Designing a minibinder against chorismate lyase

The binder covers a largely nonpolar surface of chorismate lyase, where strands and a loop lie beside a helical stretch of the target. The binder is a helical protein of 67 residues that meets this surface with its first two helices and the loops that follow them. All structures and outcomes here are computed, so statements about binding describe the quality of a modelled interface that no experiment has checked.

Target sequence: MKTMIELSPSRASWPREFSADRPLMDIVASRFGQPPRFQVVSQRFLAVAGTSPTVERLSCYLVSGKPVSLHLVRFHPGALPPWFAGSFLAGERLGALLEGQGWPRQQLAVSFFPEASGLLAHLPWESLGFSAFPAWVRRFWVGEGGQRAVRVWEILPWSLWLPSALGGAQ

Starting binder sequence: MKKTKKEKKEIAKAVLEYVKAAIKALPYLTPSQRRKLIKQMYETVEDHPMSEEAREKLKKIIKEAEK

The two are predicted to dock like this:
């Protein structure tokens, strides 16, 4: 684990908005003072013998051309309304599809990840051109009628999301 | 490891499930979104191990749905 020389925050010390049932786009816009641009990094269908078929998407938000968050989304397309699944598969932002649906972010949790682990460990982090970890990770489910249909990880690189109170000029 | 004949059949079945779900979604999409999704379906069929018979059958299903 890399320790930042200037800061030694507790792993439990994250911005309060991370725990809120609030769209990440709004959190990013508030933190960085401008709306981010959405970009799909990769999307693939995972078909492994003996397991349920799963769509997996890695995406990011960009501010001034630089990634500030990464998002992993997994779901089985048949578990969602066809319009939702289809729009998502065609590249639409998850947050945009969730607008107006009233699907709460279920089991919302925030954890500190010093490095990619679990499901996150197999993703091609090195090819992204920046260090995503250590990070705060928001995790939750969404789905119609309280169904846990879509699993979401929102990865918030620690170096970009730490309070900048000491450097108030920035 | 190399995929067995049984594993290839299971993978083809999973790809079919995806293709069916994607086709079911097509009426809800804009023309641009439809083109993207159709392209993704063909890519998925090409990118997964399966028999050539299964691959051809899946391509036929996608082609019929384009109409």
């Amino acid at each position: 684990m890399k320790t930042m020389i200037e800061l030694s925050p507790s792993r439990a010390s994250w911005p309060r908005e991370f725990s809120a049932d609030r769209p990440l786009m709004d959190i990013v816009a508030s933190r960085f003072g401008q709306p981010p641009r959405f970009q799909v990094v990769s999307q693939r269908f995972l078909a492994v013998a003996g397991t349920s078929p799963t769509v997996e998407r890695l995406s990011c938000y960009l501010v001034s051309g630089k990634p500030v968050s990464l998002h992993l989304v997994r779901f089985h397309p048949g578990a969602l309304p066809p319009w939702f699944a289809g729009s998502f598969l065609a590249g639409e932002r998850l947050g945009a599809l969730l607008e107006g649906q009233g699907w709460p972010r279920q089991q919302l949790a925030v954890s500190f990840f010093p490095e990619a682990s679990g499901l996150l460990a197999h993703l091609p982090w090195e090819s992204l051109g920046f260090s995503a970890f250590p990070a705060w990770v928001r995790r939750f489910w969404v789905g119609e009628g309280g169904q846990r249909a879509v699993r979401v990880w929102e990865i918030l690189p620690w170096s970009l999301w730490l309070p900048s109170a000491l450097g108030g000029a920035q | 490891m190399k995929k067995t004949k049984k594993e290839k059949k299971e993978i083809a079945k999973a790809v079919l499930e995806y293709v069916k779900a994607a086709i079911k979604a097509l009426p809800y999409l804009t023309p641009s979104q439809r083109r993207k999704l159709i392209k993704q379906m063909y890519e998925t069929v090409e990118d997964h191990p399966m028999s050539e018979e299964a691959r051809e059958k899946l391509k036929k299903i996608i082609k019929e749905a384009e109409k």

Each trial makes replacements in the baseline, the best design so far, which is initially the starting binder. Replacements always belong to the binder, and target residues are identified as such.

Q: What does A25Y/Y28I, in the first helix, do to predicted binding?

A: It becomes much weaker. In the baseline, A25 touches target P82, and Y28 lies against target P82 and W83. The variant cannot be placed reliably on the target. Tyrosine may be too bulky at 25, or the ring may be missed at 28, but the trial cannot separate these effects.

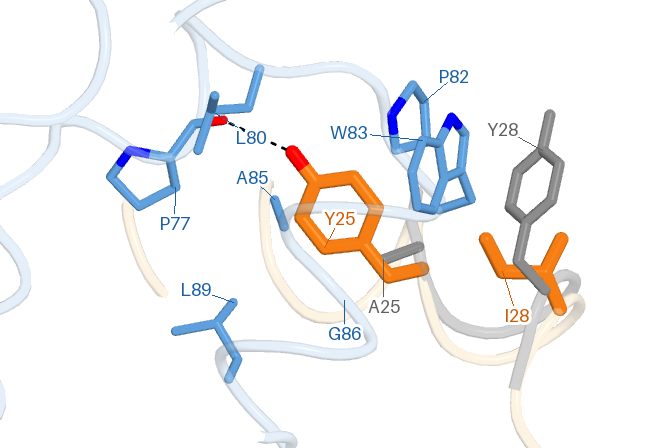
A25Y/Y28I near target P82, W83 and G86, with old side chains in gray, new ones in orange and target residues in blue. Only one of the repeated predictions is pictured each time, with dashes for its possible hydrogen bonds; only those that persist from model to model count as bonds in the text.

Q: How does A14L/E52D fare?

A: The calculation strongly favors it, and it becomes the baseline. In the first helix, A14 reaches only target P53, whereas L14 also meets target A47, V48 and S52. Position 52, in the third helix, has no lasting target contact before or after. Leucine filling space along the target loop is therefore the likelier cause, though it is not tested alone. Elsewhere, binder L29 loses contact with target S87.

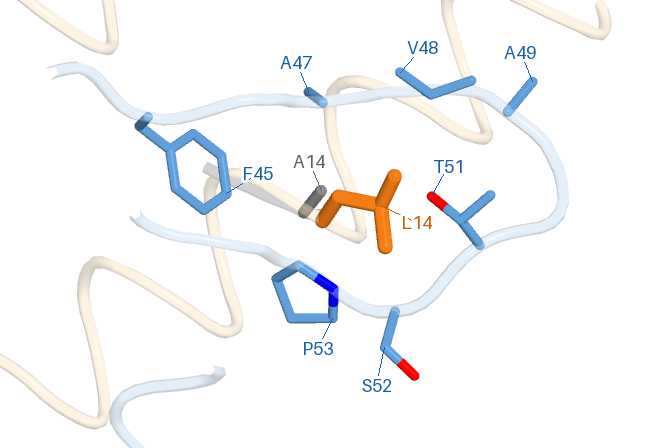
A14L beside target A47, V48, S52 and P53.

Q: What follows from L14S/Y28W/Q40F?

A: A large predicted loss follows, with no dependable bound model. Serine gives up the nonpolar bulk of L14, tryptophan enlarges the ring beside target P82 and W83, and the phenylalanine side chain cannot reproduce the hydrogen bond from Q40, in the second helix, to the backbone of target L89. Any of these might contribute.

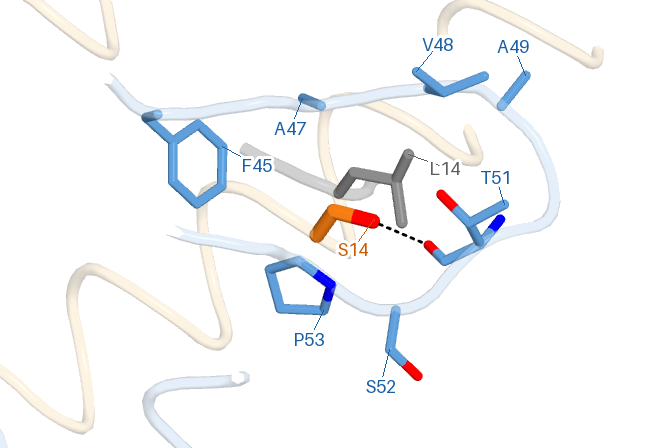
L14S beside target A47, V48, S52 and P53.

Q: How does the calculation treat Y18R/A25I?

A: The pair is heavily disfavored. In the middle of the first helix, Y18 rests on target F45, V55 and L89, a hydrophobic patch that probably suits charged arginine poorly. A25 only grazes target P82 and G86, but that need not mean there is room for isoleucine. The variant's placement is too uncertain to check either idea.

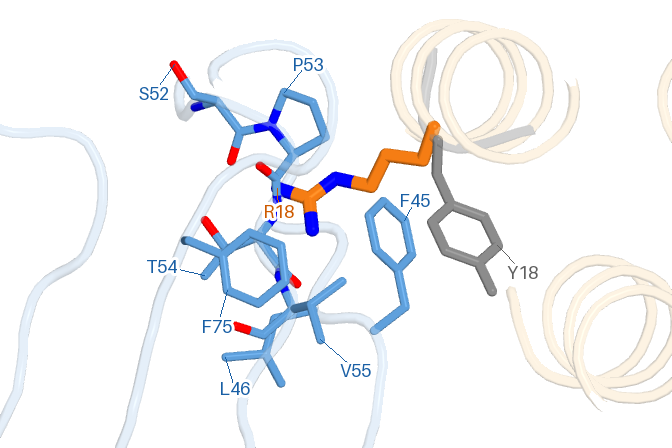
Y18R near target F45, P53 and V55, with the variant overlaid on the baseline's pose.

Q: What is the effect of E17Y/A21M?

A: Predicted binding is weaker. Y17 keeps the contact of E17 with target P53, adds target H76 and P77, and forms hydrogen bonds to target H76 and the backbone of target G78. M21, like alanine, touches target P77. However, binder V15 loses target F45 and binder Y18 loses target V55, suggesting that the added contacts come at the expense of central packing.

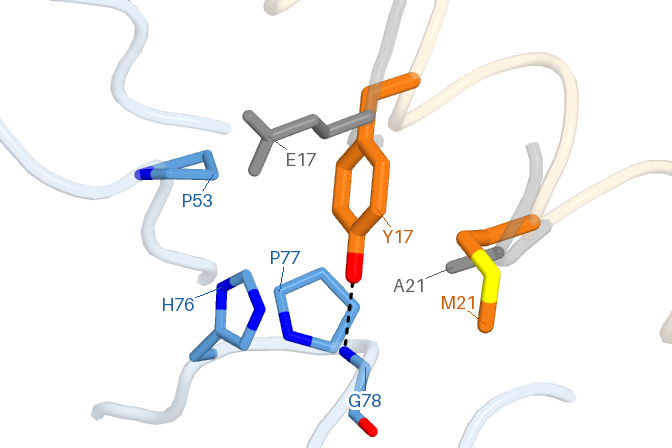
E17Y/A21M with target P53, H76, P77 and G78.

Q: Where does E10F/L14H/E17F stand against the baseline?

A: It is predicted to diminish binding sharply. All three positions face the target loop in the baseline, with E10 at target A49 and both L14 and E17 at target P53. No trustworthy arrangement emerges for the variant. Three rings may crowd the loop, and histidine is a more polar partner for it than leucine.

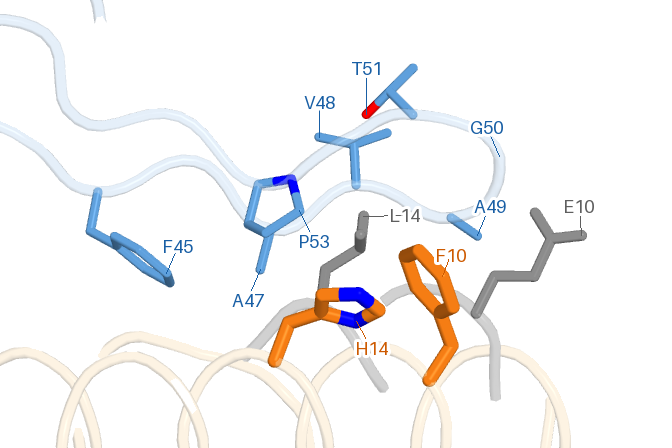
E10F/L14H near target A47, V48, A49 and P53.

Q: What happens with A25V/L37I?

A: Predicted binding is far weaker, and the binder's position becomes uncertain. In the baseline, A25 sits close to target P82 and G86, while L37 in the second helix leans on target L89. Both new side chains branch right next to the backbone, which may fit these helical sites poorly even though they remain nonpolar.

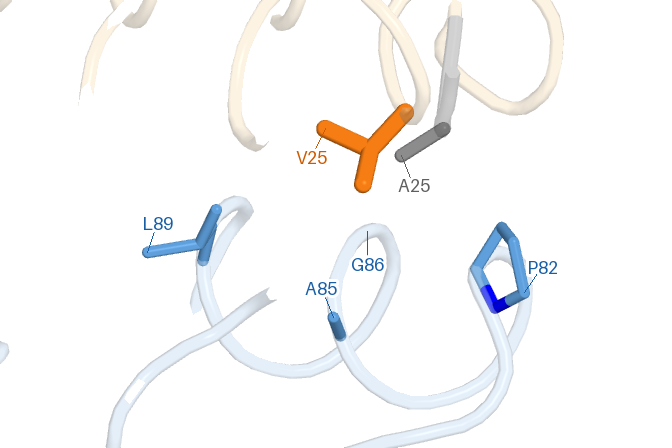
A25V near target P82, A85, G86 and L89.

Q: How does E10Y/Y28D turn out?

A: The calculation strongly disfavors it and finds no reliable complex. Aspartate puts a short, charged group where Y28 covers target P82 and W83, plausibly a poor exchange against two rings. Tyrosine at 10, the position facing target A49, may share responsibility.

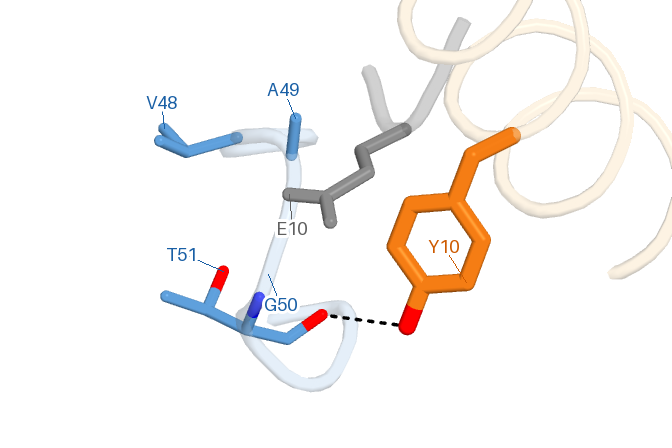
E10Y beside target V48, A49, G50 and T51.

Q: What does Y28V/Q33H bring?

A: It brings a predicted loss. V28 still touches target W83 but no longer reaches target P82, while H33 in the second helix keeps the contact that glutamine makes with target A90. The shorter reach of valine is a reasonable explanation, although an effect of histidine cannot be excluded.

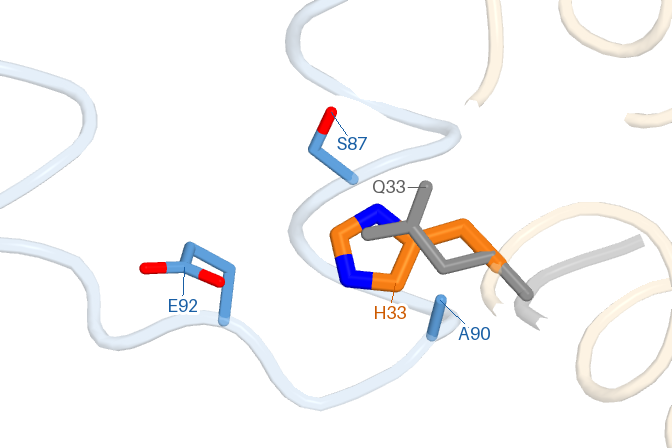
Q33H near target S87, A90 and E92.

Q: How does predicted binding respond to Y28F/Q40H?

A: It is much weaker. F28 still lies against target P82 and W83, and H40 preserves the hydrogen bond to the backbone of target L89. Elsewhere, binder Y18 gains target P77 and binder E17 loses target P53. These modest shifts do not explain the size of the loss.

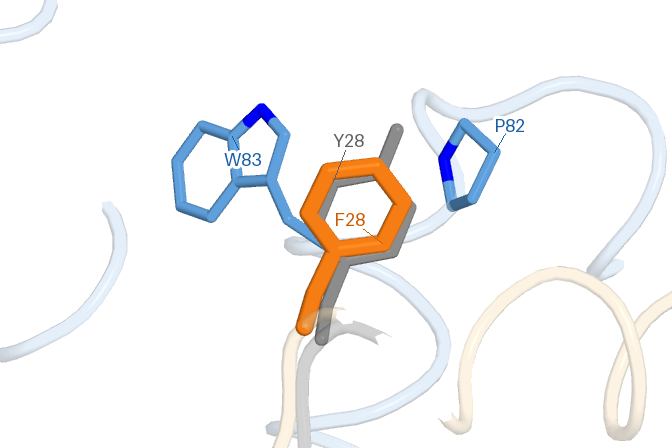
Y28F with target P82 and W83.

Q: What is the result of K24E/Y28L/H48L?

A: The result is a large predicted loss, without a credible bound structure. K24E reverses a charge beside target P82, and Y28L removes the neighboring aromatic ring. In the loop after the second helix, H48 touches target F45 and A47 and forms a hydrogen bond to the backbone of target F45, which a leucine side chain cannot do. The individual costs are unknown.

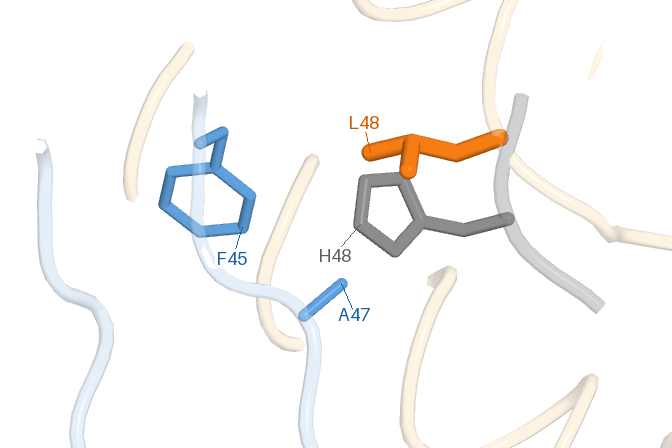
H48L with target F45 and A47.

Q: How does E10Q/E17W compare with the baseline?

A: Its predicted binding is far weaker. Q10 keeps the contact with target A49, and W17 extends from target P53 to target H76, P77 and G78. Meanwhile, binder V15, Y18 and A21 lose target F45, V55 and P77, respectively. As with E17Y, a large ring at 17 seems to win contacts for itself while displacing its neighbors.

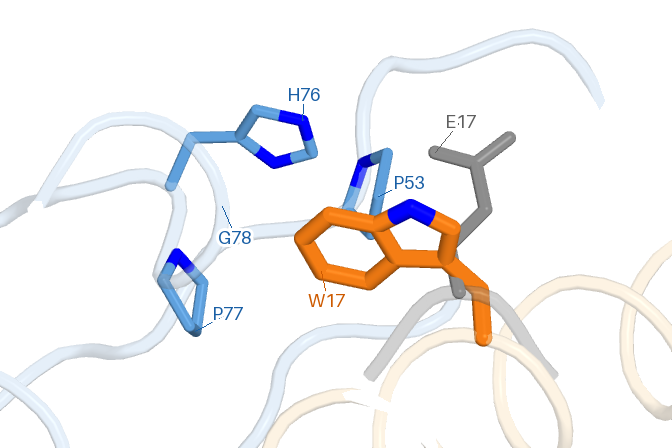
E17W with target P53, H76, P77 and G78.

Q: What does the calculation make of E10L/K24G?

A: It disfavors the pair by a wide margin. L10 touches target A49 as glutamate does, but G24 hardly reaches target P82, which lysine lies against. Glycine also tends to destabilize helices, so lost packing and a looser first helix are both possible causes.

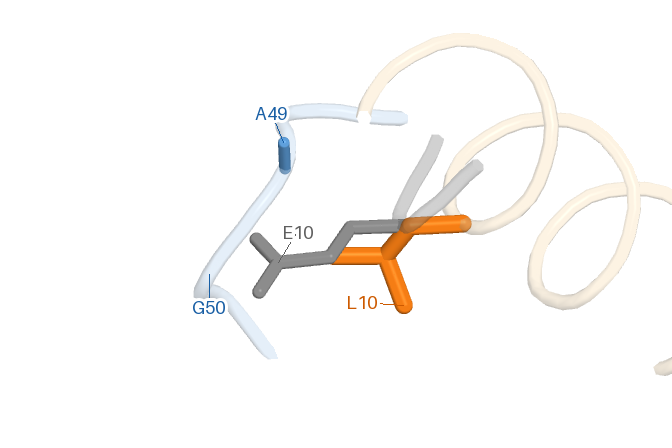
E10L beside target A49 and G50.

Q: What comes of L14A/L29R?

A: Predicted binding is much weaker, and no bound position can be assigned with confidence. Alanine withdraws leucine's reach along the target loop. Yet the starting binder has a defined interface with A14, so suspicion also falls on arginine, which puts a charge where L29, between the first two helices, meets target G86.

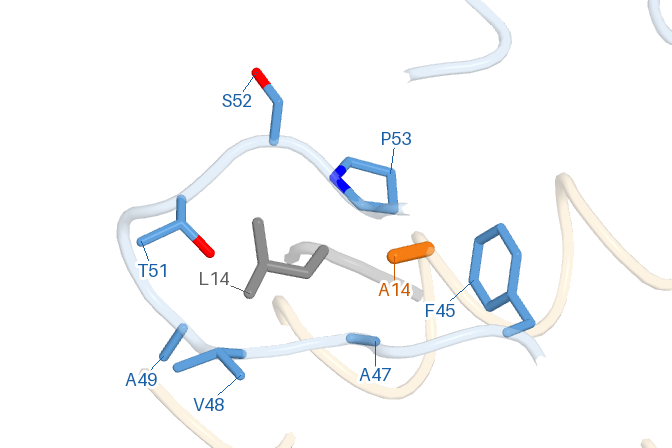
L14A beside target A47, V48, S52 and P53.

Q: What is the effect of Y18F/A21I?

A: The pair is predicted to boost binding and joins the baseline. F18 keeps tyrosine's contacts with target F45, V55 and L89, while I21 adds target G78 to alanine's contact with target P77. Dropping the hydroxyl may suit the hydrophobic patch, and isoleucine may fill the adjacent space better. Neither replacement can be credited alone.

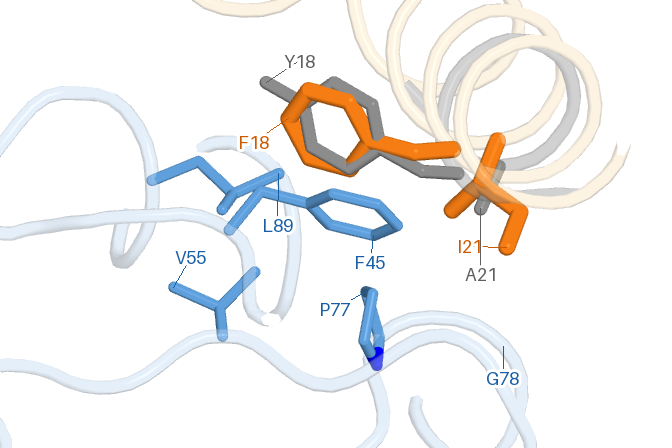
Y18F/A21I with target F45, V55, P77, G78 and L89.

Q: How does E10P/L29V/L37E fare?

A: It is strongly disfavored by the calculation, which yields no reliable placement. Proline can disrupt the first helix near target A49, valine shortens the side chain facing target G86, and glutamate sets a charge where L37 meets the nonpolar target L89. Each is a plausible liability.

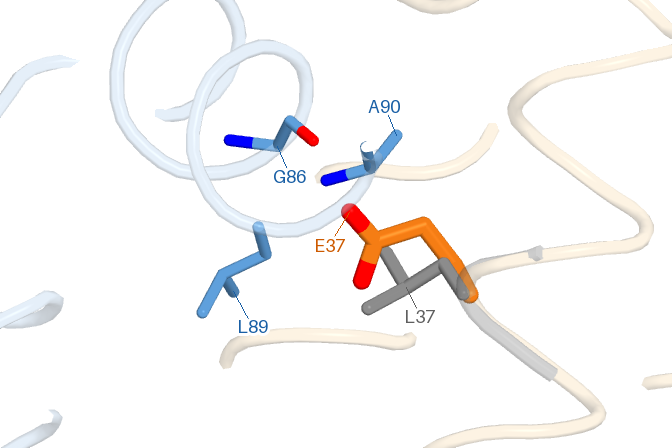
L37E near target G86, L89 and A90, with the variant overlaid on the baseline's pose.

Q: What happens with Q40L/H48Q/K59L?

A: There is a predicted gain, and all three replacements enter the baseline. Position 40 trades hydrogen bonds to target Q43 and the backbone of target L89 for nonpolar contact with that same leucine. Q48 stays against target F45 but gives up the backbone hydrogen bond and the contact with target A47. Position 59, in the third helix, has no persistent target contact in either form. Binder F18 gains target P53 and P77, while binder E10 loses target A49. Better hydrophobic packing may outweigh the lost hydrogen bonds, though no single replacement is isolated.

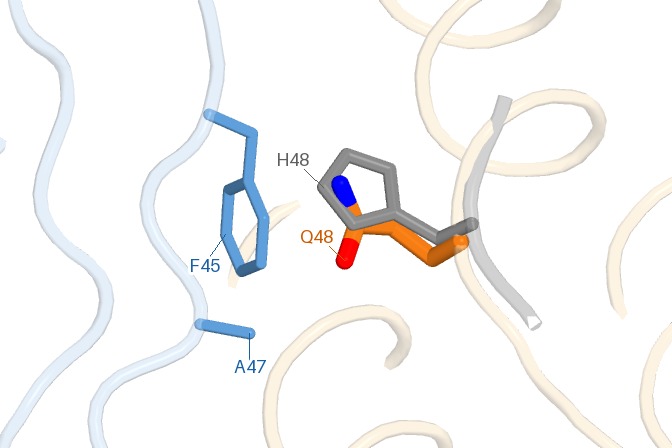
H48Q with target F45 and A47.

Q: Where does E17D/I21M/L37F stand against the baseline?

A: Its predicted binding is far weaker, and the modelled complex is too uncertain to give contacts. Aspartate shortens the side chain at target P53, methionine changes the shape presented to target P77 and G78, and phenylalanine adds a rigid ring at target L89. A poorer fit at any of these sites could be responsible.

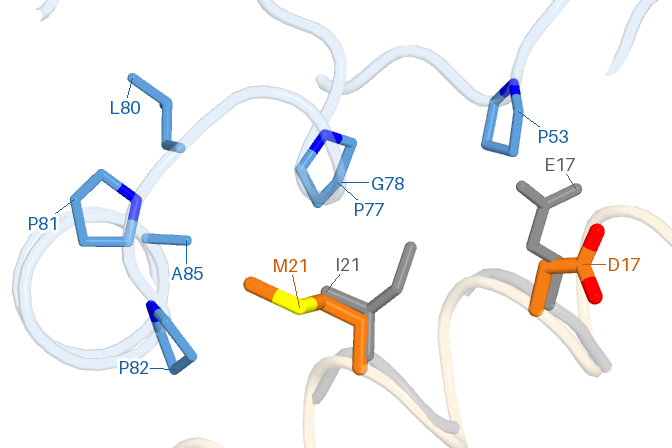
E17D/I21M near target P53, P77, G78 and P82.

Q: How does Y28I/L29I/L37Y turn out?

A: It is predicted to diminish binding greatly, leaving no convincing bound arrangement. In the baseline, these positions cover the target's helical stretch at P82, W83, G86 and L89. Losing a ring at 28, moving a branch at 29 and adding a ring at 37 may together spoil that match.

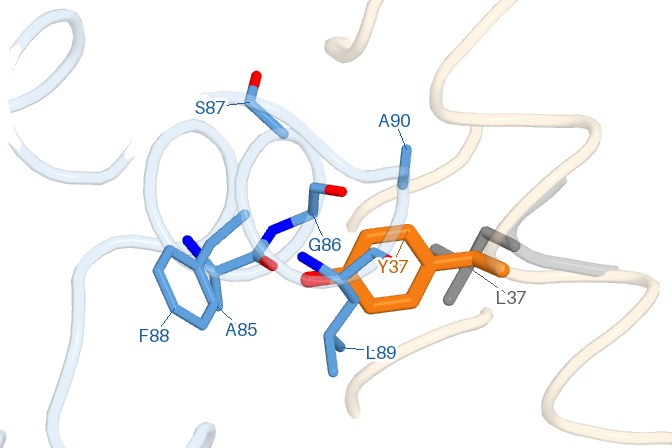
L37Y near target G86, L89 and A90, with the variant overlaid on the baseline's pose.

The best design overall carries A14L/Y18F/A21I/Q40L/H48Q/E52D/K59L, and its predicted binding is much stronger than that of the starting binder, with a confidently modelled interface.

Final binder sequence: MKKTKKEKKEIAKLVLEFVKIAIKALPYLTPSQRRKLIKLMYETVEDQPMSDEAREKLLKIIKEAEK

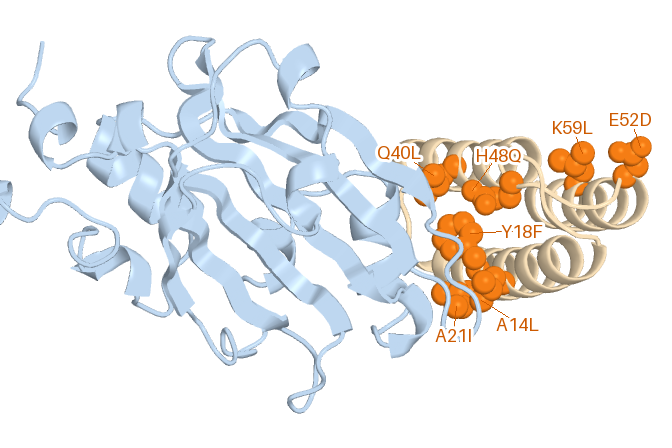
The whole final complex, with the target in pale blue, the binder in pale orange and side chains that differ from the start as orange spheres.

Against this target, the predictions favor a closely fitted nonpolar face. On the binder's first helix, that means leucine at 14, which ends up against target F45 and A47, and isoleucine at 21, against target P77 and G78. Between them, phenylalanine at 18 spans target F45, P53, V55, P77 and L89. Farther along, the favored designs keep a small alanine at 25 by target P82, tyrosine at 28 over target P82 and W83, and leucine at 29 by target G86. Leucines at 37 and 40 cover target L89, while binder V15, T44 and Q48 gather around target F45. The starting hydrogen bonds at 40 and 48 appear dispensable.

The predictions disfavor designs with small or polar residues at 14, charges at 18, 28, 29 or 37, aromatic rings at 17 or 37, larger residues at 25, or glycine or proline within the first helix. Every trial that replaces Y28 or L37 gives a predicted loss, even when the substitute is similar. Because replacements always come in groups, these preferences are inferences. Taken together, they favor adding nonpolar bulk only where it preserves the packing around target F45, V55 and L89.